The target is an Apea-like HEPN domain-containing protein from Actinomycetota: MQAQCLALRDGEYSSAILRSAQACEVLFDGILGLLLWEELGGAPHADGPVDKAAEIFSNDLRPRLKNAYHPLLGGRWNLTEKGTLSDWSELVATPRNRIVHRGYQPRADEAAEALNATQALDDFITGLVAARAKRFPRTALMWVTEQGLMDAGKWPLVRAFARERQRSEPPWRDNYASWRQRVDATITPRRRKKSQ

The starting design is a minibinder of 82 residues: SPVYREIMRLIARLNSGLRILAYRKVAMGLLRAMRLSLGASPEEKARVLRRKLREVLRFVEVLLRLNERDRRARRAAGGRRR

Predicted structure:
Amino acid sequence: MQAQCLALRDGEYSSAILRSAQACEVLFDGILGLLLWEELGGAPHADGPVDKAAEIFSNDLRPRLKNAYHPLLGGRWNLTEKGTLSDWSELVATPRNRIVHRGYQPRADEAAEALNATQALDDFITGLVAARAKRFPRTALMWVTEQGLMDAGKWPLVRAFARERQRSEPPWRDNYASWRQRVDATITPRRRKKSQ
Amino acid sequence: SPVYREIMRLIARLNSGLRILAYRKVAMGLLRAMRLSLGASPEEKARVLRRKLREVLRFVEVLLRLNERDRRARRAAGGRRR
């Protein structure tokens, strides 16, 4: 009974941290892809250039934070200052690595901290994207949504795009998906080439 | 969970770009449910999970309407070129 309860409890805490790490990866990669598509001449098309985006995705995290996320979104995108990114590193990435590599059994408070840090990361990204909605209207519409922009008082930043330019564009949501697949295919050959 | 299965069935109908958004919403909804019910009884966990999954379902239904509007606009543009 108690051993089974402890195992179920430990499994719950490990699962919370591992799922938090997976979600954070989705948040980081998901927003960067949209921003690069809009910044680097991809938007609103599927067939735009992919090589620069593939190069950026091939960088380690610290160069991406400094040279991509920060210039595109503003805000604090470094791991050394106290804030959202240091919380992610300390409360999500570090304990995830301990679980994966050393079979670490996390406590309930560590699971709660990871879940909170993940929500804070999503809020941080979403707030920055909403603030940049005039520069990145397609990213803001996909990431924050029309309702989310209205709720945040940021809808005016995209109103002209939504009423005037969006109607004359191709199906840009489908086109982003196709463009992103081309970026991923470009990264894959570069990785195989490097490992040879 | 019937709600989770319905969510996944609907996501399969989305284009790849909208699927990315839907998966993010699913992931964040599940994590939010876990945060709200960490250490709680199995019954409370199930109740919280169902509530959060219904919120996710409503969001995916919005995405399906956007997906269909885009498809209709594409067909109309193609017809005008004929």

The site is largely helical. The binder's second helix lies along target residues Ala16, Arg19, Leu115 and Trp143, with target Glu12 at one end and Arg173 and Asp174 at the other. Its third helix adds further contacts. Every structure and binding outcome described here is computed rather than measured.

## Mutant 1: Met34 and Arg74

The first mutant changes binder Met34 to Tyr and Arg74 to Ser. Met34, in the second helix, rests against target Ala16 and Leu115. Arg74, in the third, touches target Pro171 and forms a salt bridge with Asp174.

Engineered into the starting design, the pair is predicted to loosen binding and is dropped. Tyr34 trades Ala16 for target Arg19, and Ser74 loses the salt bridge. Either the bulky ring or the missing charge could be responsible.

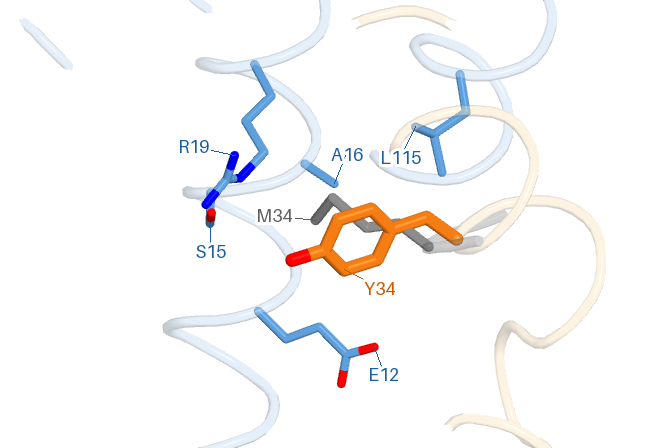
Met34 to Tyr, with the old side chain gray, the new one orange, and target residues including Ala16, Arg19 and Leu115 blue. Throughout, dashed lines are the polar contacts of just the one model drawn; the description keeps to bonds found in a majority of the models.

## Mutant 2: Asn15 and Leu31

The replacements are Asn15 to Leu and Leu31 to Phe. Asn15, in a binder loop, hydrogen bonds to target Asp174, while Leu31, in the second helix, nestles among target Arg19, Ser20, Leu115 and Thr118.

The computed verdict is greatly reduced binding. No reliable pose emerges, so contacts cannot explain the result, although leucine's side chain cannot supply the hydrogen bond.

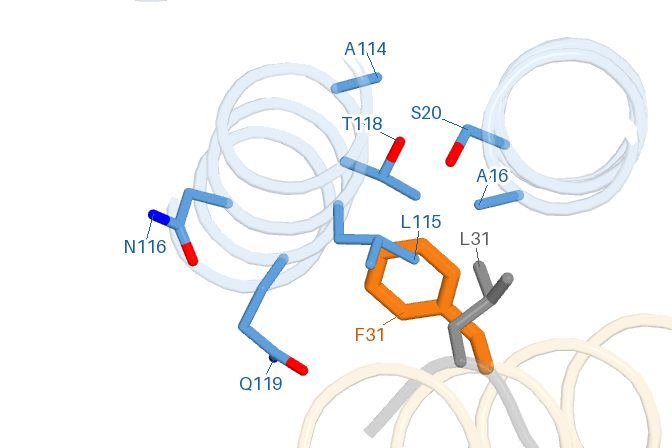
Leu31 to Phe, with target Ser20, Leu115 and Thr118.

## Mutant 3: Lys45 and Leu66

Lys45 to Leu and Leu66 to Arg both alter the third helix. Lys45 forms a salt bridge with target Glu12, and Leu66 grazes target Arg173.

Under these replacements, the interface is expected to weaken. The salt bridge disappears and Arg66 brings a positive charge near Arg173. Both electrostatic changes plausibly hurt.

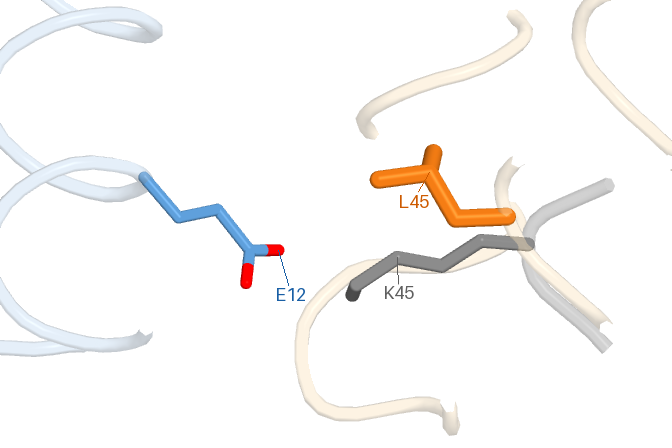
Lys45 to Leu, with target Glu12.

## Mutant 4: Leu38

Leu38 to Glu alters the loop after the second helix, where the leucine lies against target Glu12, Tyr13 and Ala112.

With glutamate introduced, predicted affinity falls. Glu38 only brushes Ala112, probably because a carboxylate is costly to shield from water and unwelcome near Glu12.

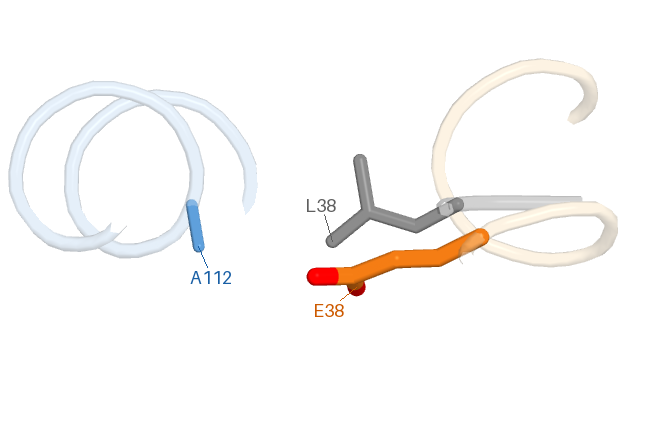
Leu38 to Glu near target Ala112, with the old binder laid onto the new pose.

## Mutant 5: Met34

Met34 to Leu puts a branched side chain where methionine meets target Ala16 and Leu115.

The mutant shows essentially unchanged binding in the model, and the starting design stays. Leu34 keeps both contacts, suggesting that either aliphatic side chain serves. Binder Arg71 gains a salt bridge with target Asp174, without evident net benefit.

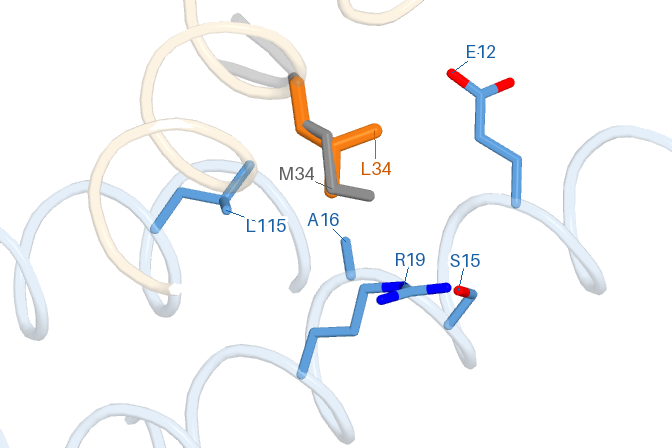
Met34 to Leu, with target Ala16 and Leu115.

## Mutant 6: Asn15 and Leu18

This mutant combines Asn15 to Asp with Leu18 to Arg. Asn15 hydrogen bonds to target Asp174, and Leu18, early in the second helix, leans on target Arg173.

Built into the starting design, the pair tightens predicted binding, giving the best design so far. Both new residues touch Arg173, yet Asp15 lies near the like charge of Asp174, and Arg18 near that of Arg173. The pose shifts, however: binder Ser16 now hydrogen bonds to Asp174, and binder Gly17 makes a backbone hydrogen bond with Arg173. These bonds may outweigh both the repulsion and some lost packing at binder Leu31. Neither replacement can be credited alone.

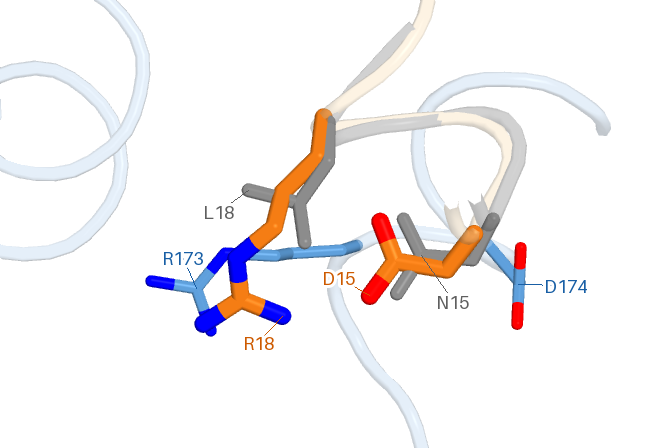
Asn15 to Asp and Leu18 to Arg near target Arg173 and Asp174, with the old binder laid onto the new pose.

## Mutant 7: Leu31

On this new background, Leu31 to Tyr enlarges a side chain that touches target Arg19 and Leu115.

The modelled interface becomes much weaker. Tyr31 hydrogen bonds to the target backbone at Leu115 and Gln119, but distant binder Ser16 loses its bonds to target Asp174. Accommodating the ring may disturb the seating of the whole helix.

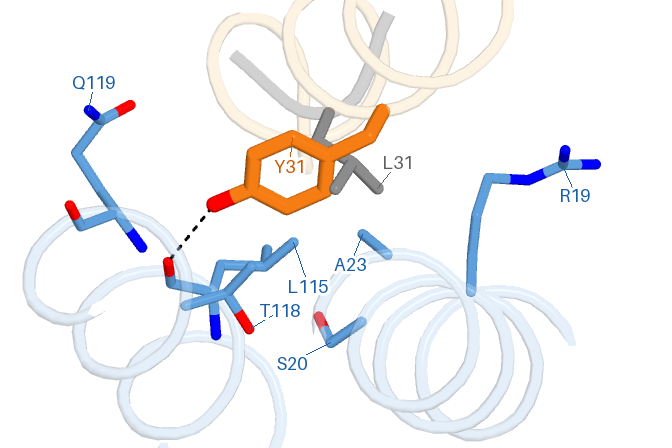
Leu31 to Tyr, with target Arg19, Leu115, Thr118 and Gln119.

## Mutant 8: Arg18 and Arg69

Next come Arg18 to Tyr and Arg69 to Ser. Arg18 lies against target Arg173, and Arg69, in the third helix, pairs with target Glu146.

With both introduced, computed affinity drops. Tyr18 hydrogen bonds to Arg173, but the Glu146 salt bridge goes, as do hydrogen bonds from binder Ser16 and Gly17. Relieving repulsion apparently does not repay these losses.

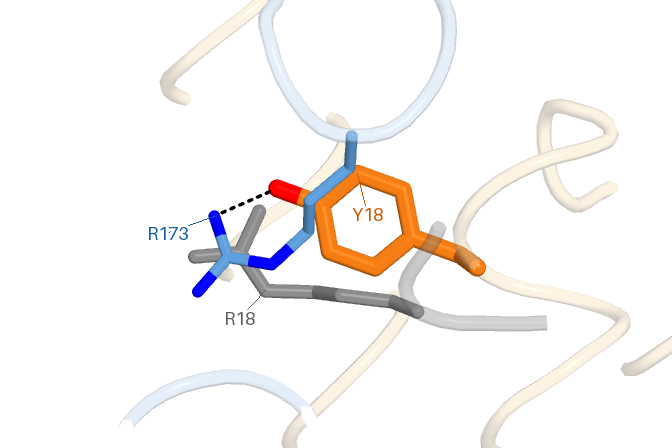
Arg18 to Tyr, with target Arg173.

## Mutant 9: Leu38

Leu38 to Asn replaces a residue now surrounded by target Glu12, Tyr13, Ala111, Ala112 and Leu115.

This mutant shows sharply reduced predicted binding. Asn38 makes no lasting contact, the pose shifts, and binder Ser16 and Gly17 lose their hydrogen bonds to the target. Asparagine is neutral and close to leucine in size, so hydrophobicity seems to be what matters.

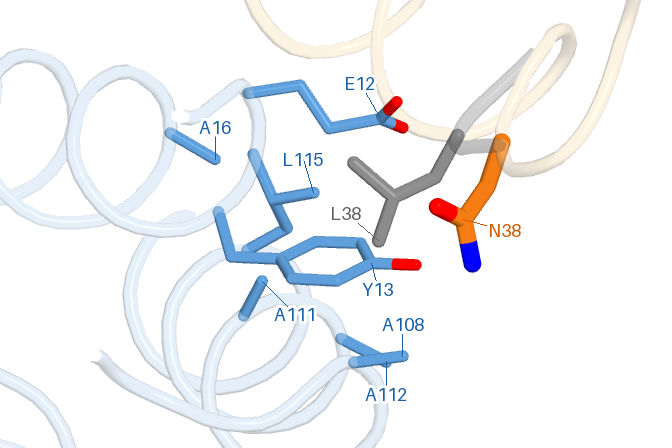
Leu38 to Asn, with target Glu12, Tyr13, Ala111, Ala112 and Leu115.

## Mutant 10: Leu31 and Arg69

Leu31 to Arg accompanies Arg69 to Leu. Leu31 contacts target Arg19 and Leu115, while Arg69 bridges to target Glu146.

The predicted verdict is much poorer binding. The binder adopts a different pose, with Arg31 reaching target Thr145 and Asp151 and Leu69 disengaged. A long cation probably fits badly beside target Arg19, though the lost Glu146 bridge may contribute.

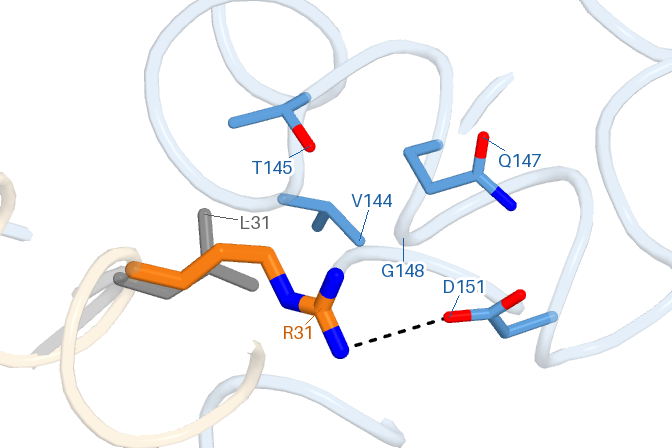
Leu31 to Arg near target Thr145 and Asp151, with the old binder laid onto the new pose.

## Mutant 11: Arg32 and Ala46

Here the replacements are Arg32 to Glu and Ala46 to Glu. Arg32, in the second helix, hydrogen bonds to target Gln119. Ala46, in the third, has no consistent target partner.

The interface is predicted to become neither stronger nor weaker, and the pair is not kept. Neither glutamate engages the target, so the Gln119 bond appears dispensable.

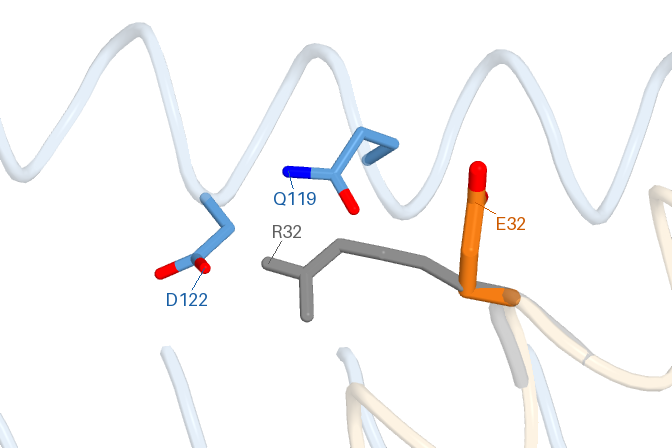
Arg32 to Glu, with target Gln119 and Asp122.

## Mutant 12: Leu21

Leu21 to Ala shortens a second-helix side chain that presses on target Met142 and Thr145.

With alanine introduced, predicted affinity rises, and this becomes the best design so far. Ala21 only skims target Met142, Trp143 and Thr145. Binder Arg18, however, gains a salt bridge with target Glu146, and binder Ser16 a hydrogen bond to the backbone of target Arg173. The smaller residue may let its neighbours settle more favorably.

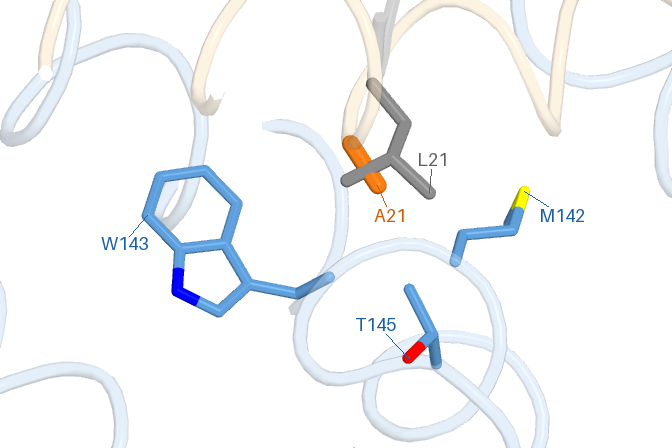
Leu21 to Ala, with target Met142, Trp143 and Thr145.

## Mutant 13: Arg35

Arg35 to Ala trims a second-helix residue that stretches across target Ala112, Leu115 and Asn116, hydrogen bonding to the last.

Engineered into the best design so far, it roughly preserves predicted binding and is not adopted. Ala35 retains only Leu115, suggesting that the other contacts add little.

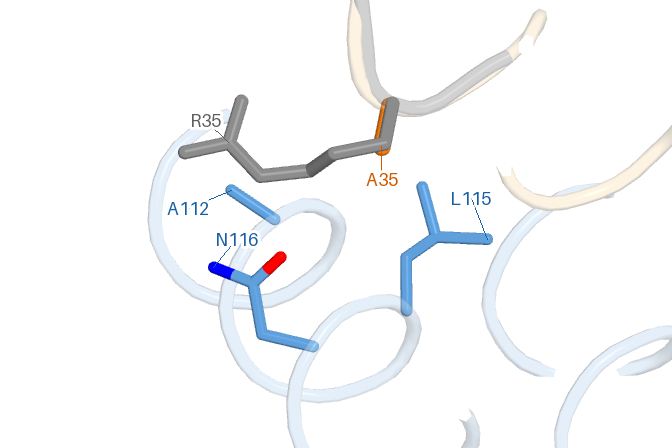
Arg35 to Ala, with target Ala112, Leu115 and Asn116.

## Mutant 14: Leu38 and Arg74

This mutant joins Leu38 to Lys with Arg74 to Phe. Leu38 sits against target Glu12, Tyr13, Ala111 and Ala112, whereas Arg74 now merely grazes target Glu169.

The computed verdict is reduced binding. Both new residues make only glancing contacts, and binder Gly39 loses its backbone hydrogen bond to Glu12. Given the other results at position 38, losing leucine is the likelier cause.

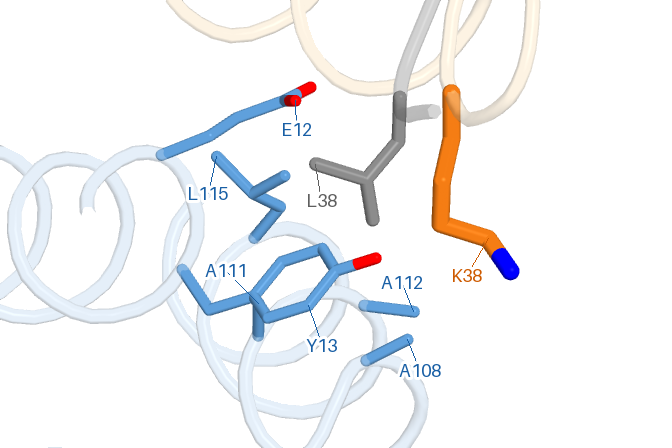
Leu38 to Lys, with target Glu12, Tyr13, Ala108 and Ala112.

## Mutant 15: Ser37

Ser37 to Thr adds a methyl group at the end of the second helix, where serine scarcely reaches target Glu12.

The modelled interface stays about as strong, and serine is retained. Thr37 is equally peripheral, which probably explains the indifference.

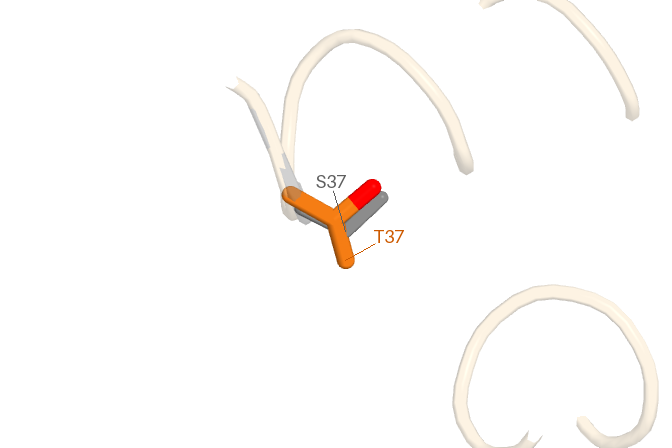
Ser37 to Thr, with no target residue close enough to draw.

## What the predictions favor

The best design overall carries Asn15 to Asp, Leu18 to Arg and Leu21 to Ala. Its interface is confidently modelled, and it is predicted to bind far better than the start.

Its sequence is: SPVYREIMRLIARLDSGRRIAAYRKVAMGLLRAMRLSLGASPEEKARVLRRKLREVLRFVEVLLRLNERDRRARRAAGGRRR

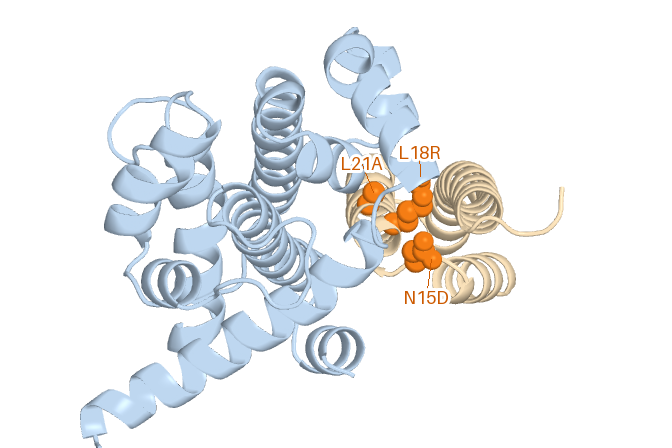
The final complex, with the target pale blue, the binder pale orange, and side chains that differ from the start as orange spheres.

The predictions favor a helix with aliphatic side chains toward one end and hydrogen bonds at the other. Binder positions 31 and 38 do best with leucine, and position 34 accepts methionine or leucine. At the other end, Asp15 and Arg18 together, with a small residue at 21, appear to help binder Ser16 and Gly17 bond to target Arg173 and Asp174. Between the ends, binder Arg24 engages target Asp122, Thr126 and Trp143, though no mutant tests it.

Binder positions 32, 35, 37 and 46 tolerate the replacements tried. The predictions argue against aromatic or positively charged residues at 31, polar or charged residues at 38 and, less certainly, breaking the bridge from binder Lys45 to target Glu12. They also disfavor gaining a local contact at the cost of the hydrogen bonds from binder Ser16 and Gly17.